Researcher: A phenylalanine in a loop, just after a pair of tyrosines, marks this site on a helix-turn-helix domain-containing protein from Carnobacterium maltaromaticum. The binder is a nanobody, numbered sequentially rather than by an antibody scheme.

The target sequence is: MELDSLLSTSTLREITLIKLLNQRYPNWISKEEISSQLYISNRTLKSTVIVINSFFKEKNYEQYIETDAAFGYKLSASTNAISNLIYLERLKSSTSFNLLLSIYNKKFISSKHFTDYYFISLTSFYKDVRTINLILDKFGIQFNSREGTLSGESSQIRYFFCKFFWFSYGMSEWPFQQVDEGETMEMSKKLVHK

The starting nanobody, our first reference, is: QVQLVESGGGSVQAGGSLRLSCAASGSISIIDAMGWFRQAPGKEREGVAALSTDGSSTYYANSVKGRFTVSLDNAKNTVYLQMNSLKPEDTALYYCAARRRGYGSGYGRINMAYWGQGTQVTVSA

In silico complex, binder last:
Amino acid sequence: MELDSLLSTSTLREITLIKLLNQRYPNWISKEEISSQLYISNRTLKSTVIVINSFFKEKNYEQYIETDAAFGYKLSASTNAISNLIYLERLKSSTSFNLLLSIYNKKFISSKHFTDYYFISLTSFYKDVRTINLILDKFGIQFNSREGTLSGESSQIRYFFCKFFWFSYGMSEWPFQQVDEGETMEMSKKLVHK
Amino acid sequence: QVQLVESGGGSVQAGGSLRLSCAASGSISIIDAMGWFRQAPGKEREGVAALSTDGSSTYYANSVKGRFTVSLDNAKNTVYLQMNSLKPEDTALYYCAARRRGYGSGYGRINMAYWGQGTQVTVSA
Repeated sequence: MELDSLLSTSTLREITLIKLLNQRYPNWISKEEISSQLYISNRTLKSTVIVINSFFKEKNYEQYIETDAAFGYKLSASTNAISNLIYLERLKSSTSFNLLLSIYNKKFISSKHFTDYYFISLTSFYKDVRTINLILDKFGIQFNSREGTLSGESSQIRYFFCKFFWFSYGMSEWPFQQVDEGETMEMSKKLVHK
Repeated sequence: QVQLVESGGGSVQAGGSLRLSCAASGSISIIDAMGWFRQAPGKEREGVAALSTDGSSTYYANSVKGRFTVSLDNAKNTVYLQMNSLKPEDTALYYCAARRRGYGSGYGRINMAYWGQGTQVTVSA
């Protein structure tokens, strides 16, 4: 399941850069190569590095992105988890993600209630609705924001939310911390069949 | 790290005005929005007013439109809330908040990475 559409362009850029530098660790990557692969300007690259390094400092991570005028950028130490932690943190605080949660938990009341609670414009809310419906449509599901209802086969709705929670929580918080192939399969069966 | 310090709270009679200030310090180059939230006793914290630091957009709660104005002095890294025509229902603890780049384009609680300690505003009838 791919949920990148729920994230800001700047978040995806940060994550992609961290992954690229980690994949190439301990080697330098030139500014030109990074700009080409990420499809960004040198100005945007420089500001992205500043933001990432500020985040590393705030989280007390040992890693930082080293900068050299001739060699470009390099990660100071390898990381296996930081980009995934950023991904999930930003995903869970997006309004689109929280819209899906409110639908699942049967707590969605109305667009007015949601927009007042999350302090977003109605235009932003309908963008969130469109964004989640693009994801839901792959499962034959649609959310009707005026009625506050999901349409689709109940088995497909259960299957969607099983995969959604697996992706959002399973990689960092639940089945993968205790990884056993049997436990993972059993949880998937419970969500799909019940 | 970003630190936010509010000031300007106090007591005022209905119909009066107050101006709140919030000074930002630390890694301020990573902030792309600032705003004001409030929390009355027994209620959840709600958004009041916010703006982008590049000046391209502002957002107001319907309950304060036309009465409150949010503004930013980039030279001082200070956001202001001018509160006019105050009502008793505006009584609350007012919080300054800042959005970190990458936290979306909304001005809600979930978009805000940094918070002040709050300043009390009391409006008497």

How does it sit?

Modeller: Every structure and binding outcome here is a computed prediction, not an assay result. The binder's CDR2 and part of CDR3 meet that loop around target Phe119, while CDR1 and the rest of CDR3 lie against helices, including the one carrying target Val51 and Glu58.

Researcher: Would Y103Q with G108Y be expected to raise or lower binding?

Modeller: Lower it greatly, most likely. In the reference, binder Tyr103 rests against target Arg90, and binder Gly108 grazes target Tyr118 and Phe119. The mutant has no reliably predicted placement, so its contacts are unknown. Losing one ring or crowding in another could be responsible.

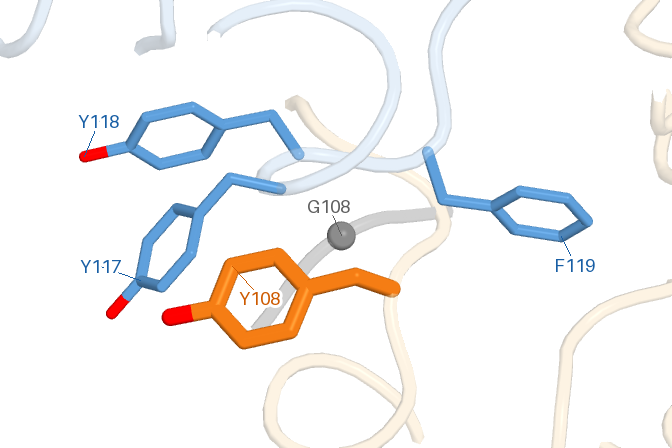
G108Y beside target Tyr117, Tyr118 and Phe119, with the old side chain gray, the new one orange and target residues blue. In every panel, a dashed line is a polar contact in that particular model; the text counts only contacts that most of the models share.

Researcher: How do Y59L and N111H affect the bound state?

Modeller: It is predicted to be stabilised, and this mutant becomes the reference. In CDR2, Leu59 keeps the tyrosine's contact with target Phe119, Ile120 and Ser121, though it loses a hydrogen bond to the Ile120 backbone. Leucine plausibly suits this largely nonpolar patch. In CDR3, Asn111 has no persistent partner, whereas histidine brushes target Ser93, Thr95, Tyr118 and Ile120. Either substitution could supply the gain.

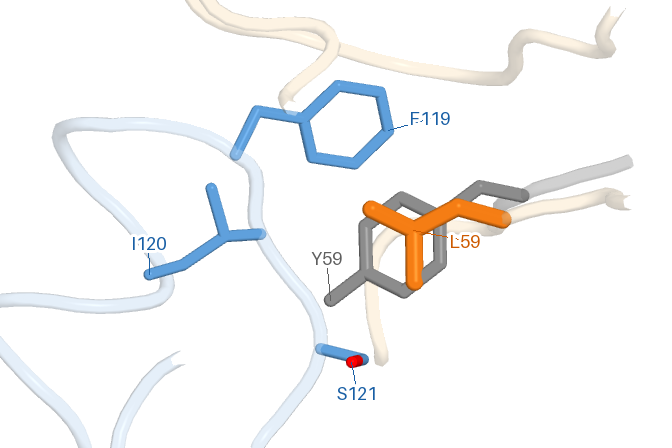
Y59L with target Phe119, Ile120 and Ser121.

Researcher: With S29F and I110M, is binding increased, decreased or unchanged?

Modeller: About unchanged in the prediction, so neither is kept. In CDR1, phenylalanine lies against target Ile50, which serine only skims. Met110 keeps the isoleucine's contacts with target Ser93 and Tyr118 and also reaches Asn98. The extra contact brings no clear benefit.

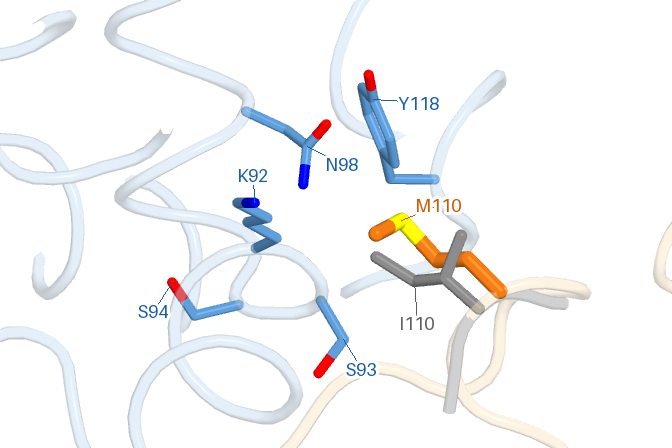
I110M among target Ser93, Asn98 and Tyr118.

Researcher: What happens to affinity with R101D and S105R?

Modeller: Predicted affinity falls. Binder Arg101 hydrogen-bonds to target Ser47 and leans on Val51. Aspartate instead bonds to target Ser10 and sits near Glu14, where like charges may repel. Binder Arg105 forms a salt bridge with target Asp128, where serine merely brushes Ser124, but that apparently cannot compensate. Binder Ile30 also loses touch with target Ser54.

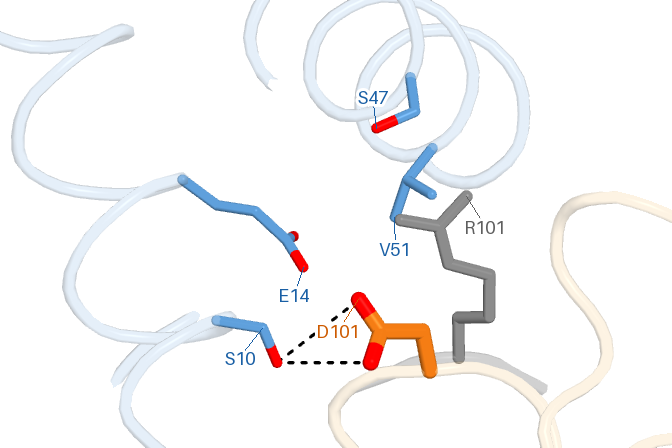
R101D with target Ser10, Glu14, Ser47 and Val51.

Researcher: Would you rate Y103F plus S105T positive, negative or null for affinity?

Modeller: Negative, according to the prediction. In the current reference, binder Tyr103 hydrogen-bonds to target Glu89 and sits against Arg90 and Ser93. Phenylalanine, lacking the hydroxyl, retains only Arg90. Thr105 loses the serine's faint contact with target Ser124. The missing hydrogen bond looks the likelier cause, though the substitutions are not separated.

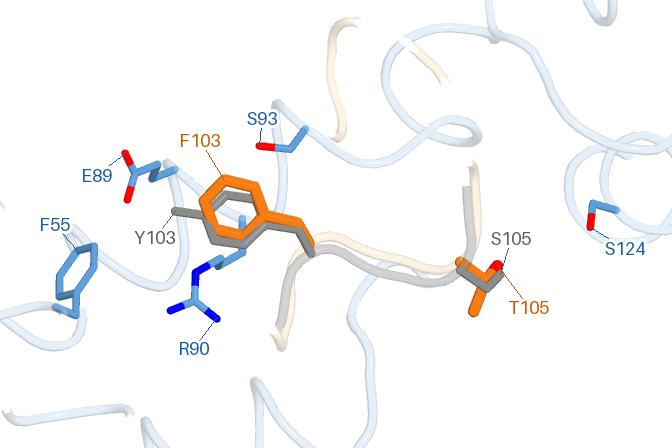
Y103F and S105T with target Glu89, Arg90, Ser93 and Ser124.

Researcher: Should R101S with Y103F raise or lower binding?

Modeller: It is expected to lower it. Binder Ser101 still touches target Val51 but gives up the arginine's hydrogen bond to Ser47. Phe103 again keeps target Arg90 while losing Glu89 and Ser93. Both shed polar contacts without replacing them, so either may contribute.

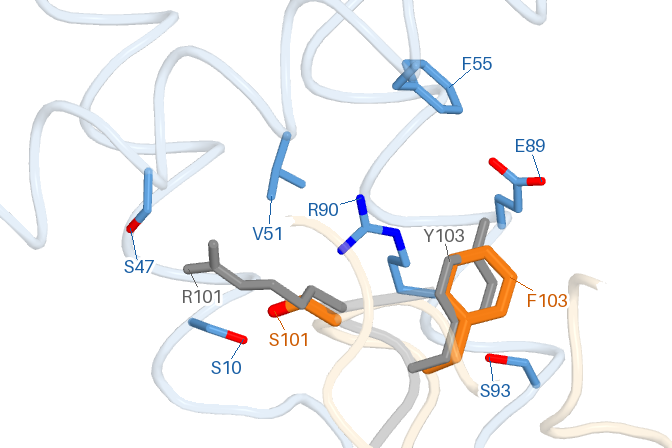
R101S and Y103F with target Ser47, Val51, Glu89 and Arg90.

Researcher: What do R101S and G102S do to the bound state?

Modeller: The modelled complex is destabilised. Binder Ser101 loses the bond to target Ser47 and only skims Glu14, Val51 and Arg90. Ser102 keeps the glycine's backbone hydrogen bond to target Thr11, nestles against Ser10 and Thr11, and bonds to Ser10 and Glu14. Those additions may not repay the looser hold on Val51, or the loop may need glycine's flexibility.

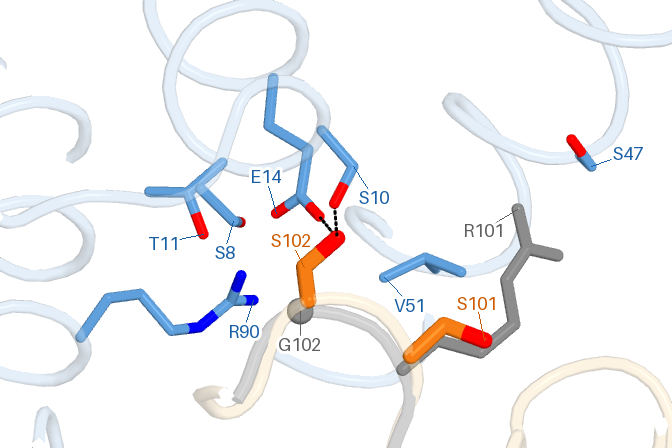
R101S and G102S with target Ser10, Thr11, Glu14 and Val51.

Researcher: How would you classify binding with R100P and R101Y?

Modeller: Sharply decreased, as computed. Binder Arg100 forms a salt bridge with target Glu58, hydrogen-bonds to Ser54 and the Val51 backbone, and lies along Phe55. Proline keeps none of this and restricts the backbone, which probably explains much of the drop. Tyr101 trades target Ser47 for a bond to Arg13 and touches Ser10 and Val51, while binder Ile30 gains target Ile50, without rescuing the mutant.

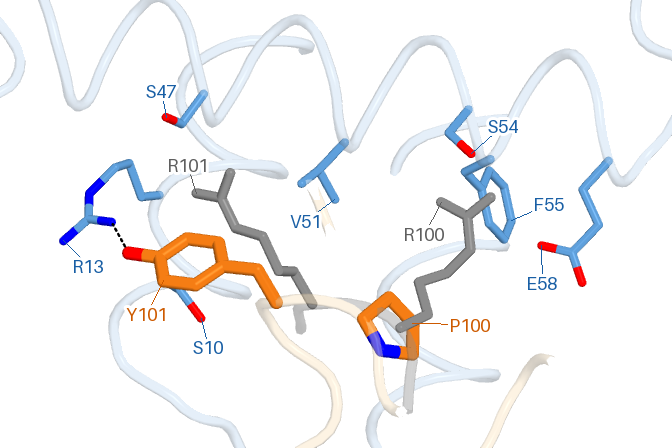
R100P and R101Y with target Arg13, Val51, Phe55 and Glu58.

Researcher: Where does affinity go with I110Y and H111L?

Modeller: Predicted affinity holds roughly steady, and the reference stays. Binder position 110 exchanges target Ser93 and Tyr118 for contact and a hydrogen bond with Tyr117. Leu111 settles against target Ser93, replacing the histidine's light, scattered contacts. Gains and losses may simply balance.

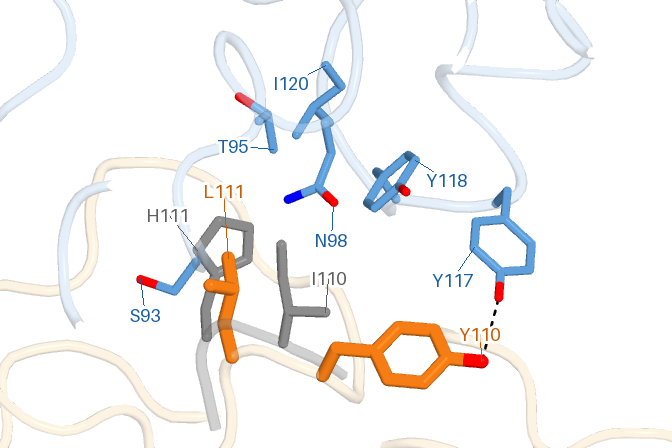
I110Y and H111L with target Ser93, Tyr117 and Tyr118.

Researcher: How do you rate A50P with Y114G?

Modeller: Strongly negative for predicted affinity. Glycine removes the hydrogen bond and ring contact between binder Tyr114 and target Glu58. In CDR2, Pro50 meets target Phe119 more fully than alanine does, but proline may distort the nanobody's strand. Either could be costly. Binder Ser105 gains a bond to target Thr95, and binder Tyr107 and His111 engage target Tyr118, yet these do not offset the loss.

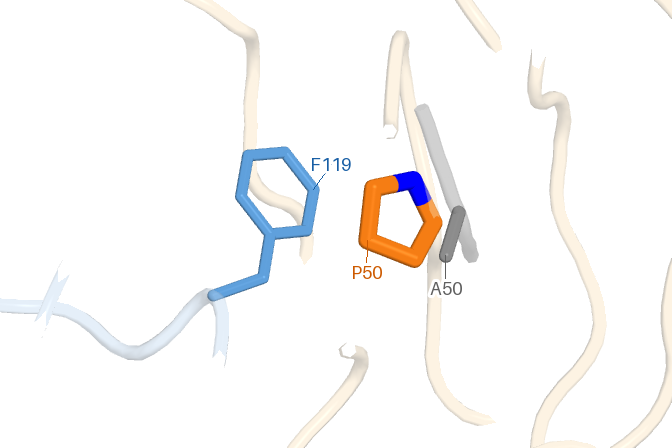
A50P beside target Phe119.

Researcher: Would G102P with Y103R strengthen or weaken binding?

Modeller: Weaken it severely, the prediction suggests. No dependable binding arrangement emerges, so any explanation is inference. Proline lacks the backbone amide hydrogen and flexibility of binder Gly102, which bonds to target Thr11. Arginine replaces the binder tyrosine that engages target Glu89, and could put positive charge beside Arg90.

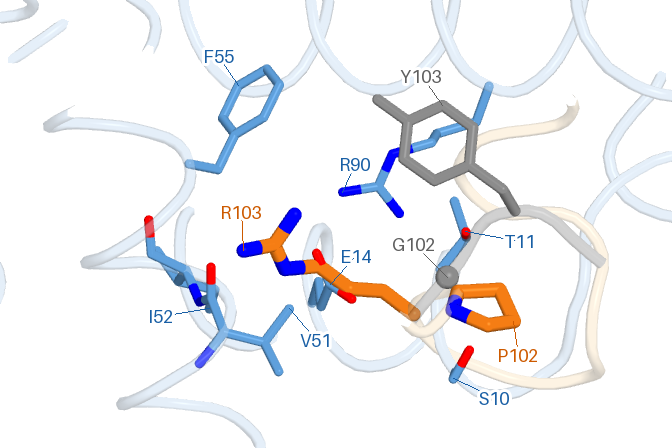
G102P and Y103R, superimposed on the reference pose, with target Thr11, Phe55 and Arg90.

Researcher: How does the bound state respond to Y103F and Y107F?

Modeller: It is computed to be less stable. Binder Phe107 preserves both the ring contact and the backbone hydrogen bond with target Phe119. Phe103 once more loses target Glu89 and Ser93. Every mutant carrying Y103F fares worse, which points to that hydroxyl, although the substitution never appears alone.

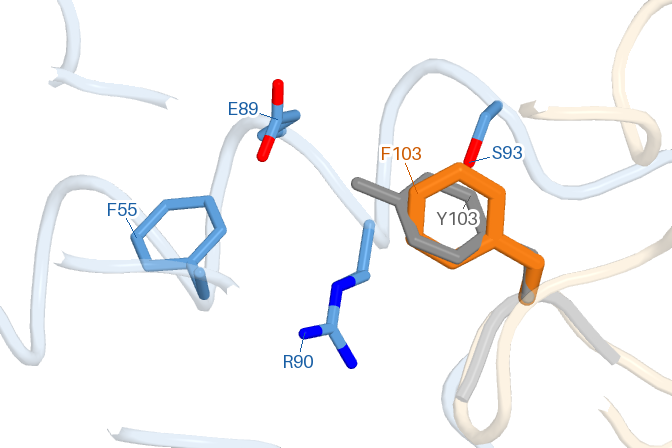
Y103F with target Glu89, Arg90 and Ser93.

Researcher: Is binding increased, decreased or unchanged by L59I, Y107W and H111Y?

Modeller: Decreased, in the model. Binder Ile59 keeps target Phe119 and Ile120 but loses Ser121, and Trp107 engages Phe119 as tyrosine does. Tyr111 sits more firmly than histidine against target Ser93, Thr95 and Tyr118, bonding to the Ser93 backbone. Binder Ser105 gains a bond to target Thr95, but binder Tyr114 loses its bond to target Glu58. The larger rings may shift CDR3, though no single substitution can be blamed.

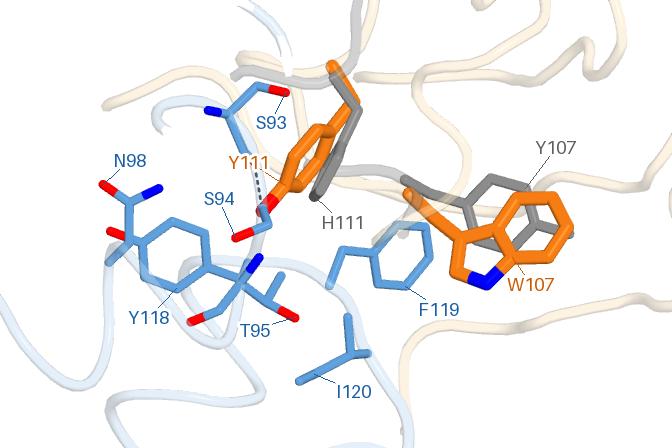
Y107W and H111Y with target Ser93, Thr95, Tyr118 and Phe119.

Researcher: What becomes of affinity with S29I and R101I?

Modeller: Predicted affinity rises, and both pass into the reference. Binder Ile29 rests against target Ile50, improving on the serine's glancing touch. Ile101 keeps target Val51 while giving up the bond to Ser47, so that bond seems dispensable. Nonpolar side chains plausibly suit this helix face, though the earlier Phe29 mutant also reaches Ile50 without a net gain.

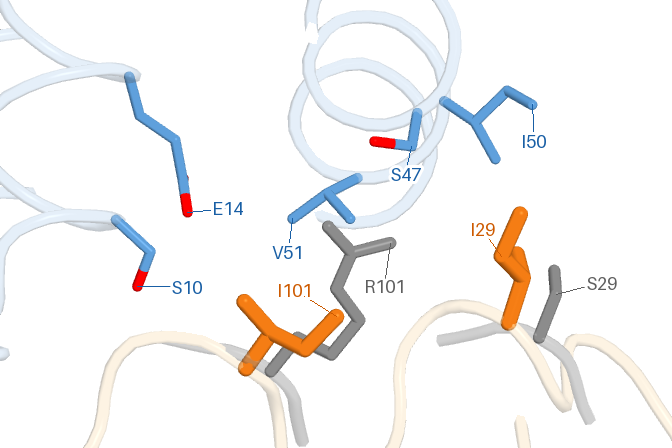
S29I and R101I with target Ser47, Ile50 and Val51.

Researcher: Are I101R, G106A and I110M together positive, negative or null?

Modeller: Positive for predicted affinity, and all are kept. The restored binder Arg101 touches target Val51 as isoleucine does, without regaining the Ser47 bond. Ala106 lightly meets target Thr95 and Tyr118 as well as the glycine's neighbours, Phe119 and Ile120. Met110 keeps target Tyr118 and swaps Ser93 for Tyr117, while binder His111 closes on target Tyr118. A snugger fit around these tyrosines may explain the gain, but I110M also appears in a neutral mutant, so credit stays with the combination.

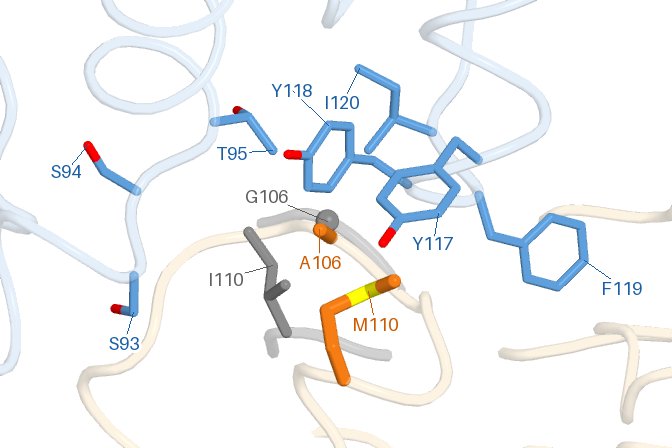
G106A and I110M with target Thr95, Tyr117, Tyr118 and Phe119.

Researcher: Which design comes out best overall?

Modeller: That last mutant, which carries S29I, Y59L, G106A, I110M and N111H. It is predicted to bind far better than the start, with a confidently modelled interface.

Its sequence is: QVQLVESGGGSVQAGGSLRLSCAASGSIIIIDAMGWFRQAPGKEREGVAALSTDGSSTLYANSVKGRFTVSLDNAKNTVYLQMNSLKPEDTALYYCAARRRGYGSAYGRMHMAYWGQGTQVTVSA

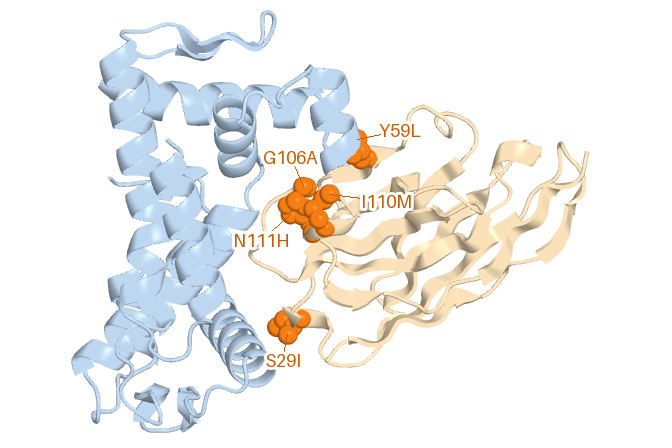
The final complex, with the target pale blue, the binder pale orange and side chains differing from the start as orange spheres.

Researcher: What does this target want from a binder?

Modeller: The predictions favor polar anchors flanked by nonpolar contact. Binder Arg100 and Tyr114 hold target Glu58, binder Tyr103 offers its hydroxyl to target Glu89 and its ring to Arg90, and binder Gly102 bonds through its backbone to target Thr11. Target Ile50 and Val51 suit isoleucines at binder positions 29 and 30, with arginine or isoleucine at 101.

Along target Tyr117 to Ser121, the favored design has Leu59, an aromatic ring at 107, small residues at 106 and 108, Met110 and His111. Binder Tyr107 and Gly108 pair their backbones with that stretch.

The predictions disfavor mutants with proline at binder positions 50, 100 or 102, aspartate or serine at 101, bulk at 108, or loss of Tyr103 or Tyr114. Each of those changes comes with another, so the individual lessons remain inferences. New contacts seem worth little when they come at an anchor's expense.